The target is a SecDF P1 head subdomain domain-containing protein from Pedobacter, and the sequence used here may represent a single domain of it. Its binding site lies mainly on β-strands, one of which offers an exposed backbone edge and leads into a loop bearing two phenylalanines.

Target sequence: MKALVNTILILIISFGNALSDVPKNKLQSGWYLITDNKTSTSIKLNKSDKVYMIEKEIFISVKSIAHMEVAMERYGNRNNPILNFTLDSDASSKLGSLSSGFNTNRQMGLIINNKLIQVVTIFGEFSGNKISLAGKFTKEELLKLKTSIEDEKH

Starting minibinder, 64 residues: MQPKDAIKPSDVKEDGFPATFIYKGKYYAAEKEDGKYKLVEYDDDMEIESLEEFDSFEDLVDSL

Modelled complex:
Amino acid sequence: MKALVNTILILIISFGNALSDVPKNKLQSGWYLITDNKTSTSIKLNKSDKVYMIEKEIFISVKSIAHMEVAMERYGNRNNPILNFTLDSDASSKLGSLSSGFNTNRQMGLIINNKLIQVVTIFGEFSGNKISLAGKFTKEELLKLKTSIEDEKH
Amino acid sequence: MQPKDAIKPSDVKEDGFPATFIYKGKYYAAEKEDGKYKLVEYDDDMEIESLEEFDSFEDLVDSL
Repeated sequence: MKALVNTILILIISFGNALSDVPKNKLQSGWYLITDNKTSTSIKLNKSDKVYMIEKEIFISVKSIAHMEVAMERYGNRNNPILNFTLDSDASSKLGSLSSGFNTNRQMGLIINNKLIQVVTIFGEFSGNKISLAGKFTKEELLKLKTSIEDEKH
Repeated sequence: MQPKDAIKPSDVKEDGFPATFIYKGKYYAAEKEDGKYKLVEYDDDMEIESLEEFDSFEDLVDSL
């Protein structure tokens, strides 16, 4: 008397790769206003131990970037890559309206690919349409950030 | 009477370094390295207009 149990079901569901490509809580890339509200989303500044709280609503989306350019800043022996952003007119107006408020020390954080890349502090009036990502970035890092932004805009 | 309330970088605590900020319509980067403070001022095209070094945070802020 033999009982044959021949059912070997290997349910190797390779959906894990697709599911891992849709991370939960992915933030839309762009600038978010920084807040002191402890119930807000916390995020660590990339390459730092500083933690910031961000407002839920995006302030300026990367879709509002009209132009991007990786350039080299040169001054004396300084030769560092920089990523320049030219904002569209709507984004420039939002930034100008924010910066014209009395006694407002606003900070905005650039988030790309769920990482807080830079925080900018705004001390009063700003009427320009250009801002930049400067600091301790390699050219390769800035090109990757630019490509990530380009991919998200489409 | 108008408030004398120009918001200025001295209102930012030193623990914000390295710092990027907009002041009087200009873009700045402030860096701390080996006890020195560097202030980079950018023009409208994001080219460096000046780069200055200071011995203290207060000297950097006073330059603005």

In the starting design, the binder's first strand pairs with that edge, with binder T20 and I22 supplying backbone hydrogen bonds to target T121 and F123. Binder I7, P9, V12, F21 and Y23 gather around target F123, while later parts of the binder reach target E73, Y75, R78 and K130 to S132. Nothing here was measured in a laboratory: all structures and outcomes are computed predictions. Each variant is made from, and compared with, the best design so far, called the template.

The first change, Y27→T, replaces a tyrosine on the binder's second strand that rests against target I131 and S132 and hydrogen-bonds to the S132 backbone. With Y27→T applied, predicted binding is about maintained, and the template stays. The threonine only grazes target F126, but the binder shifts and its K24 gains a backbone hydrogen bond with target F123, which may offset the loss.

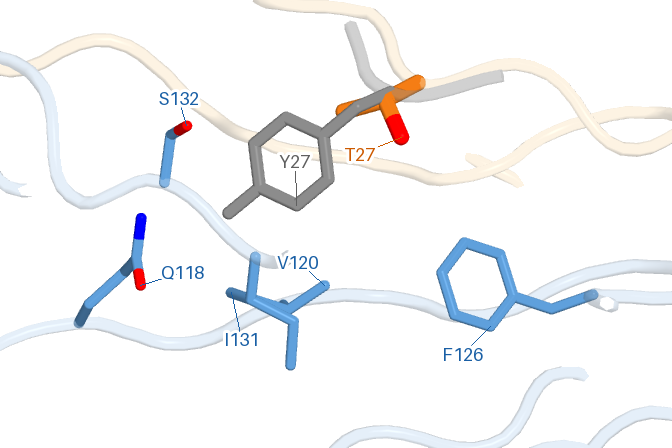
Y27→T is shown near target V120, F126, I131 and S132, with the old side chain gray, the new one orange and target residues blue. In every panel, a dashed line is a polar contact in that particular model; a bond that most other predictions lack is treated as absent in the text.

D5→I alters a binder loop aspartate that has no consistent partner on the target. Given this change, the model would expect essentially unaltered binding. The isoleucine brushes target F102 and T104, while binder P9 loses target F123. Such a glancing contact probably buries too little surface to reward a hydrophobic side chain.

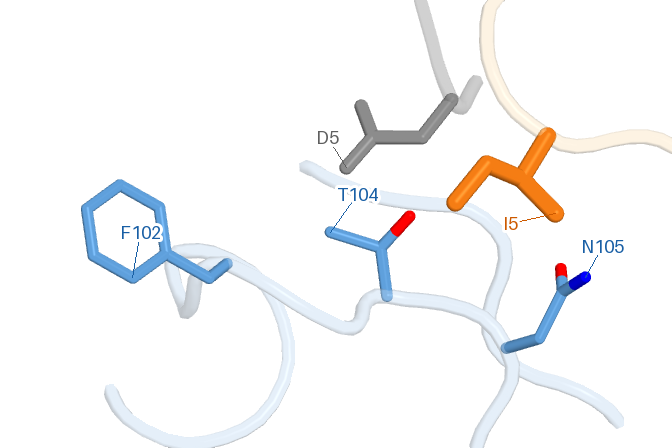
D5→I is shown beside target F102, T104 and N105, with the old binder laid onto the new pose.

I48→S replaces a binder loop isoleucine that lies against target E73 and Y75. Predicted affinity for this variant goes down. The binder can no longer be placed with confidence, so its new contacts are unknown. A small, polar serine plausibly cannot cover the tyrosine ring and the aliphatic part of the glutamate as isoleucine does.

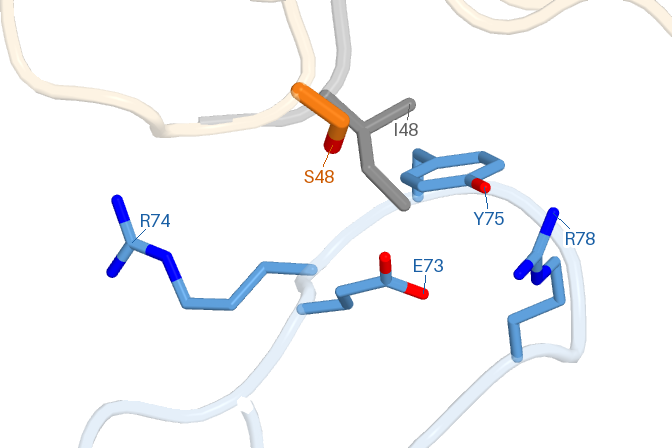
I48→S is shown with target E73, R74, Y75 and R78.

The next variant combines I22→Q and D45→N. Besides pairing through its backbone, binder I22 contacts target V120, I122 and F126, while binder loop residue D45 forms a salt bridge with target K130. In this variant, the modelled association is about as strong as in the template. The glutamine meets target F126 and hydrogen-bonds to S127, and the asparagine finds no stable partner. The pose shifts, bringing binder A6 to target N105 and F123, which may compensate for the lost pairing and salt bridge.

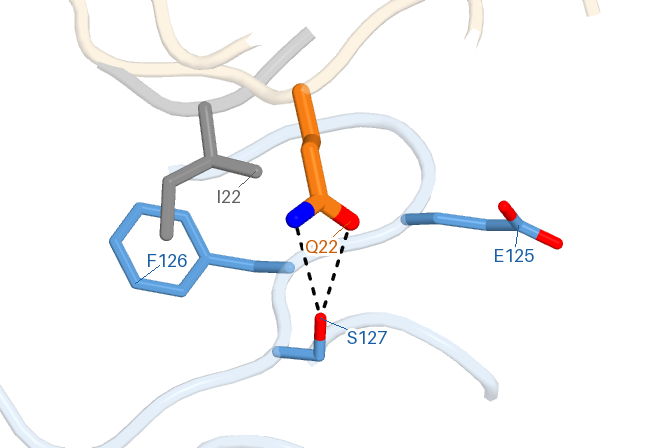
I22→Q is shown with target E125, F126 and S127, the old binder superimposed on the new pose.

I7→E puts a charge on a binder loop position that touches target N105 and F123. With it applied, binding is predicted to hold roughly steady. The glutamate keeps only N105, and binder V12 also leaves target F123, suggesting that these loop contacts contribute little in this pose.

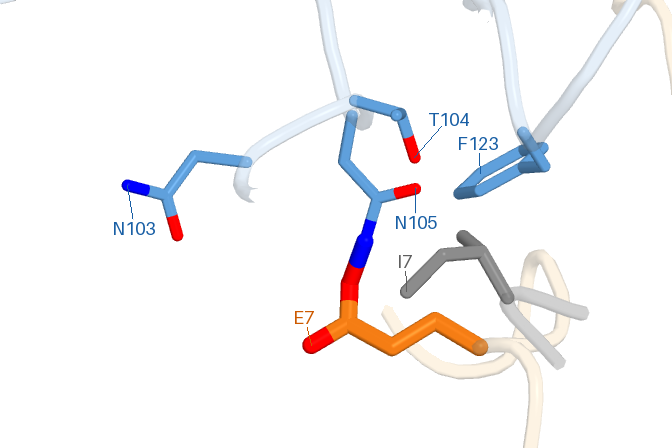
I7→E is shown near target N103, T104, N105 and F123.

D5→S, at the unengaged loop position, is paired with Y27→T, which again removes the binder ring lying on target I131 and S132. Given both changes, the model would expect much the same binding. Neither new residue holds a contact. The binder moves, however, and its D15 forms a salt bridge with target K50 while its G16 and P18 hydrogen-bond to target T121, perhaps balancing packing lost along the first strand.

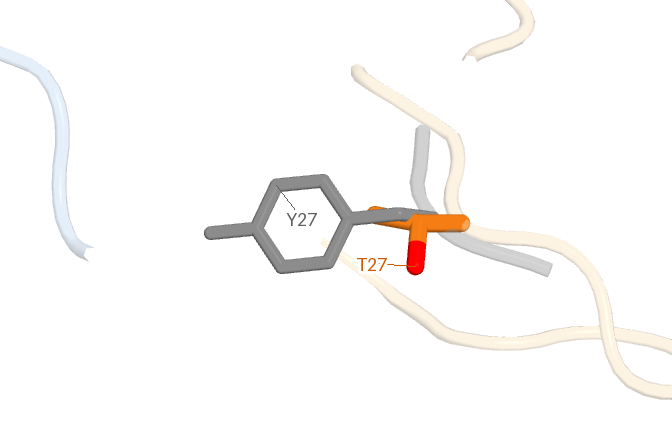
Y27→T is shown with the old binder laid onto the new pose and no target residue close enough to draw.

K8→L and I22→Y replace a binder loop lysine that skims target F123 and the strand isoleucine seated among target V120, I122 and F126. Predicted affinity stays about the same. The leucine has no lasting contact, and the tyrosine retains F126 without the backbone pairing. In a shifted pose, the salt bridge from binder D45 to target K130 gives way to one from binder D15 to target K50. The starting design seems to have several arrangements of similar merit.

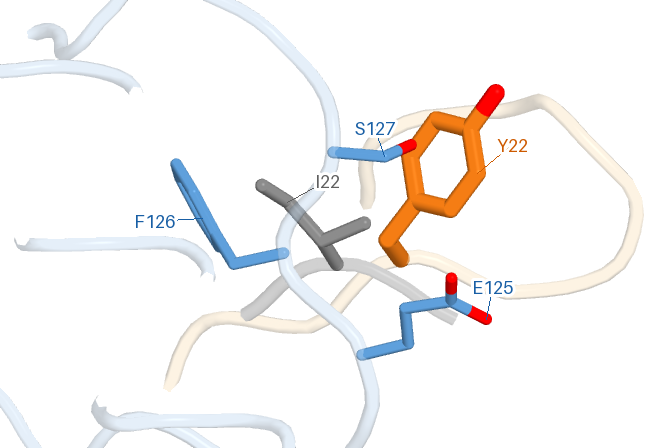
I22→Y is shown with target E125, F126 and S127, the old binder overlaid on the new pose.

D15→G removes a side chain from the loop before the binder's first strand, where the template's aspartate makes no regular target contact. In this variant, the computed interaction is far stronger, and it becomes the template. The glycine itself only just reaches target K136, but the pose shifts so that binder M1, P3 and A6 meet target F123 in place of P9 and V12. Glycine's backbone freedom, or the removal of a charge, may let the binder settle more favorably.

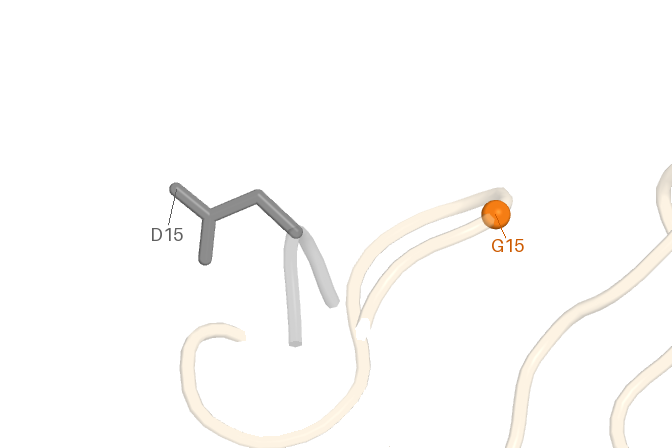
D15→G is shown with the old binder laid onto the new pose and no target residue within drawing distance.

On this template, Y27→K exchanges the binder tyrosine at target I131 and S132 for a flexible cation. With the change applied, predicted binding is greatly reduced, and no reliable pose emerges. A positive charge near target K130 and I131 may be to blame. Threonine is tolerated here in the earlier template, so either lysine is especially unsuitable or the new pose depends more on the ring.

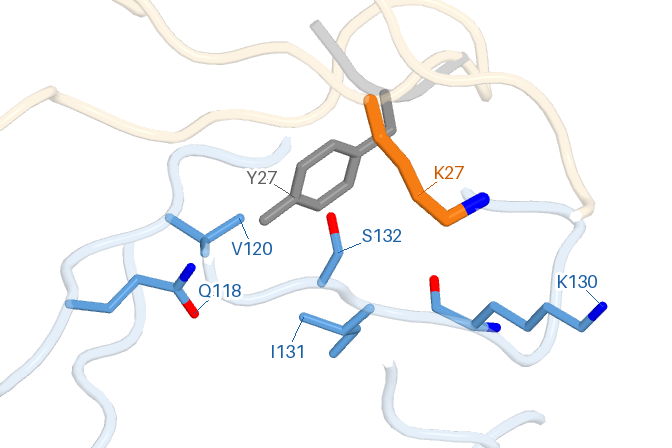
Y27→K is shown with target V120, K130, I131 and S132.

I22→T and M46→L alter the binder isoleucine facing target V120, I122 and F126 and a loop methionine lying across target K130, I131 and S132. Given the pair, the model would expect sharply diminished binding. The placement is too uncertain to assign contacts. Threonine offers less nonpolar surface and branched leucine may fit poorly, but their effects cannot be separated, and the earlier template accepts other residues at position 22 by shifting.

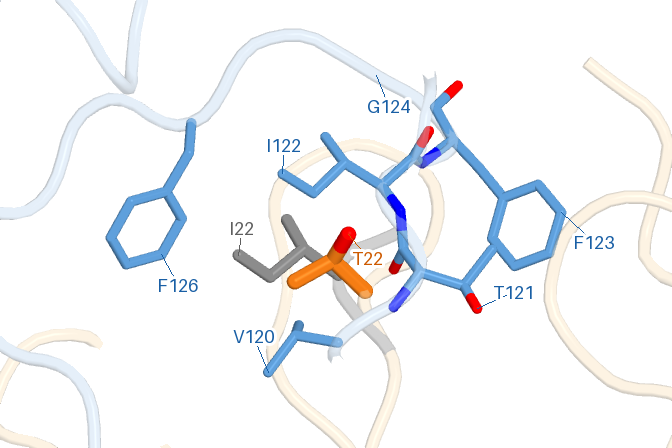
I22→T is shown among target V120, I122, F123 and F126, with the variant laid onto the earlier design's pose.

F21→Y adds a hydroxyl to the binder's first-strand ring that sits against target T121 and F123. Predicted affinity for this variant falls. The tyrosine keeps both contacts, and binder T20 and I22 even gain hydrogen bonds to target Q118 and G124, respectively. The contacts do not explain the decline, although partly burying a hydroxyl could carry a cost.

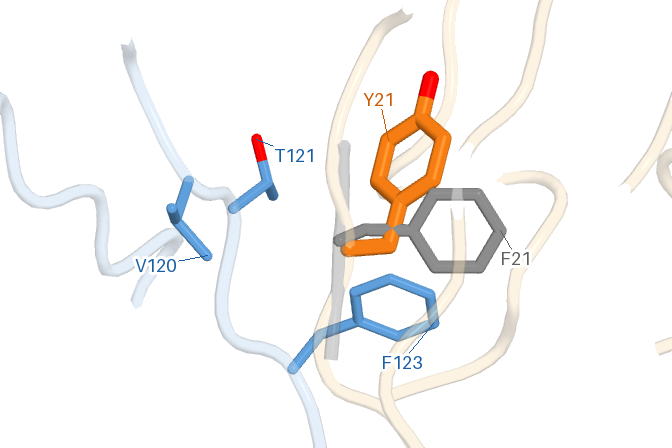
F21→Y is shown with target V120, T121 and F123.

G25→V and V40→Y enlarge two marginal binder residues, a loop glycine near target E125 and F126 and a third-strand valine near target R78. The modelled association is far weaker than in the template. V25 lies against target E125 and bonds to its backbone, while Y40 contacts and hydrogen-bonds to R78. However, binder I7 loses target F123 and binder L51 loses R78, so the new contacts may come at the expense of more useful ones.

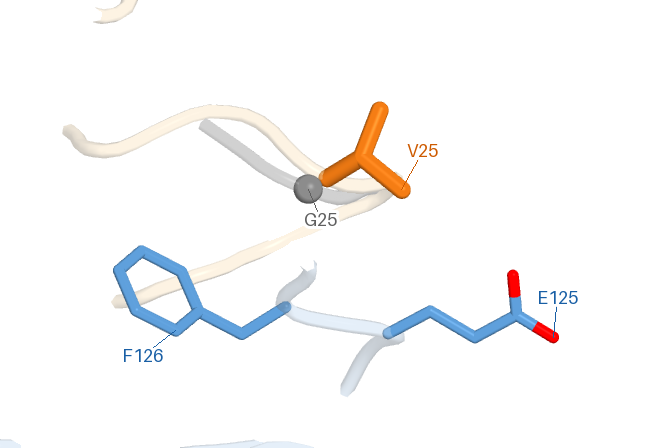
G25→V is shown beside target E125 and F126.

F21→L and E31→Q remove the binder ring at target T121 and F123 and the second-strand charge paired with target R78. With both applied, binding is predicted to be much reduced. The leucine keeps only T121, and binder P3 and I7 also lose F123. The glutamine still hydrogen-bonds to R78 and binder E33 takes over the salt bridge, which makes the loosened packing the likelier cause, though neither change is tested alone.

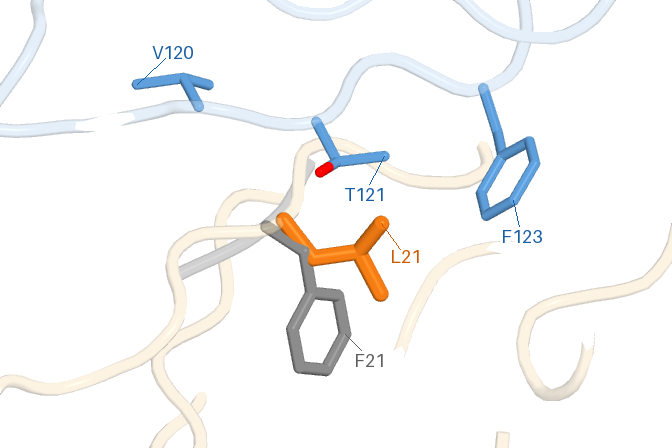
F21→L is shown with target V120, T121 and F123.

F17→R and F21→V replace two binder phenylalanines, one in a loop against target K47, K136 and F137, the other against T121 and F123. Given these changes, the model would expect diminished binding. The arginine retains F137 but brings its charge close to K47. The valine scarcely reaches its neighbors, and binder P3 and I7 again leave target F123. Both repulsion and lost packing could contribute.

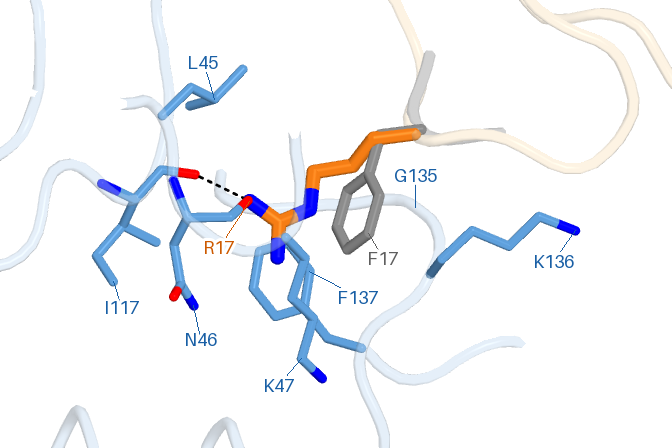
F17→R is shown with target N46, K47, K136 and F137.

G16→K and M46→E introduce charges at a binder loop glycine that lightly touches target K136 and at the methionine spanning target K130 to S132. Predicted affinity drops steeply, and the model settles on no trustworthy arrangement. The lysine may be repelled by K136, and glutamate may be a poor substitute for methionine over I131, but either change could dominate.

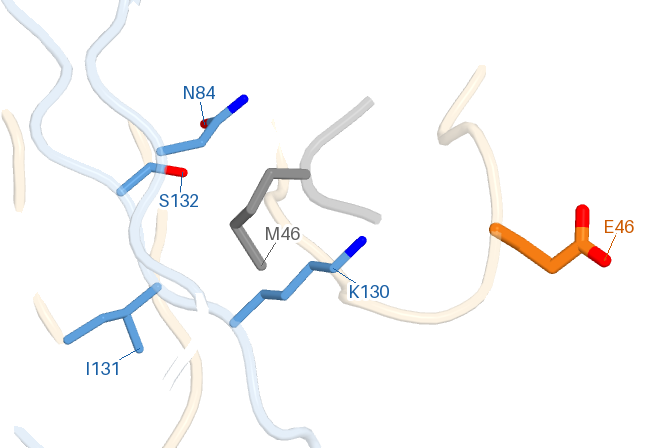
M46→E is shown with target N84, K130, I131 and S132, the variant overlaid on the earlier design's pose.

M1→I and A6→K alter two residues of the binder's N-terminal loop, both in contact with target F123. In this variant, computed binding is about as strong as in the template, which is retained. Both new residues keep F123 and reach target N105, and the lysine also touches Q107. These positions seem permissive, perhaps because lysine's aliphatic stem can also serve for packing.

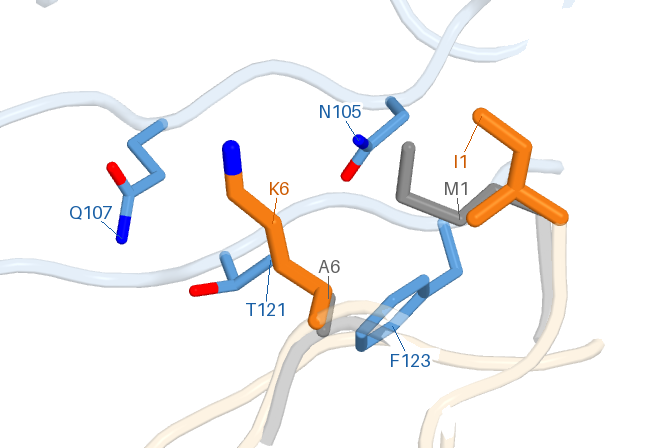
M1→I and A6→K are shown with target N105, Q107, T121 and F123.

F17→N and T20→N replace the binder loop ring at target K47, K136 and F137 and the first-strand threonine that touches target V120 and pairs with T121. With both applied, predicted binding is enhanced, and both are carried forward. N17 hydrogen-bonds to the backbone of target N46, while N20 keeps the threonine's contacts and adds Q118. Binder Y27 gains target V120 but loses its hydrogen bond to S132, and binder Y42 settles against target E73. A neutral amide may suit the lysine-rich surroundings of position 17 better than arginine does, though the gain cannot be assigned to either change alone.

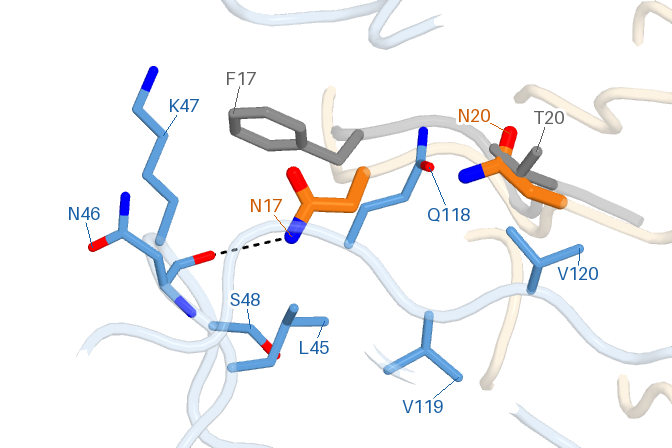
T20→N and F17→N are shown with target N46, K47, Q118 and V120.

The best design overall thus carries D15→G, F17→N and T20→N. It is predicted to bind far better than the starting design, and its interface is modelled with confidence.

Final sequence: MQPKDAIKPSDVKEGGNPANFIYKGKYYAAEKEDGKYKLVEYDDDMEIESLEEFDSFEDLVDSL

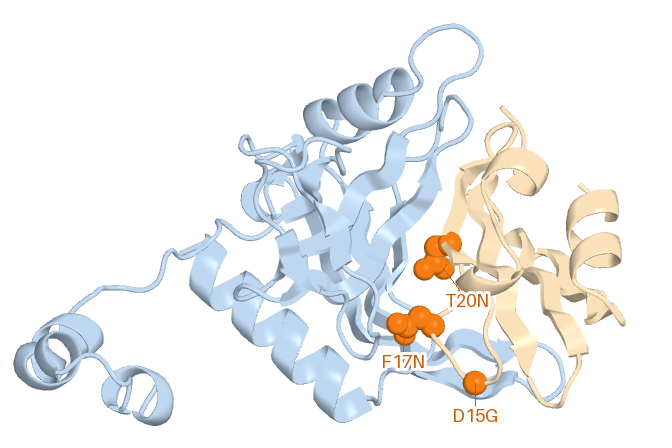
The whole final complex is shown with the target pale blue, the binder pale orange and the side chains that differ from the start as orange spheres.

The predictions favor a binder that pairs a strand with target T121 and F123 and surrounds the F123 ring with nonpolar groups. Binder positions 20 to 23 form the center of this interface, with phenylalanine preferred at 21 and isoleucine at 22 facing target V120, I122 and F126. Binder M1, P3, A6 and I7 complete the cover, with some latitude at 1 and 6. Glycine at 15 gives the one large gain traceable to a single change, and asparagines at 17 and 20 are favored as a pair. On the flank, the favored design keeps hydrophobic M46, I48 and L51 against target I131, Y75 and their neighbors, Y27 on target V120 and Y42 at target E73, while binder D11, E31 and D45 form salt bridges with target K50, R78 and K130, respectively.

The predictions disfavor tyrosine at binder position 21, lysine at 27 and serine at 48. Less certainly, because these changes come in pairs, they also argue against smaller side chains at 21, threonine at 22, replacement of M46 or E31, positive charge at 16 or 17, and added bulk at 25 and 40. Extra hydrogen bonds alone do not ensure better predicted binding, and once glycine occupies position 15, every variant seen to lose packing around target F123 fares worse.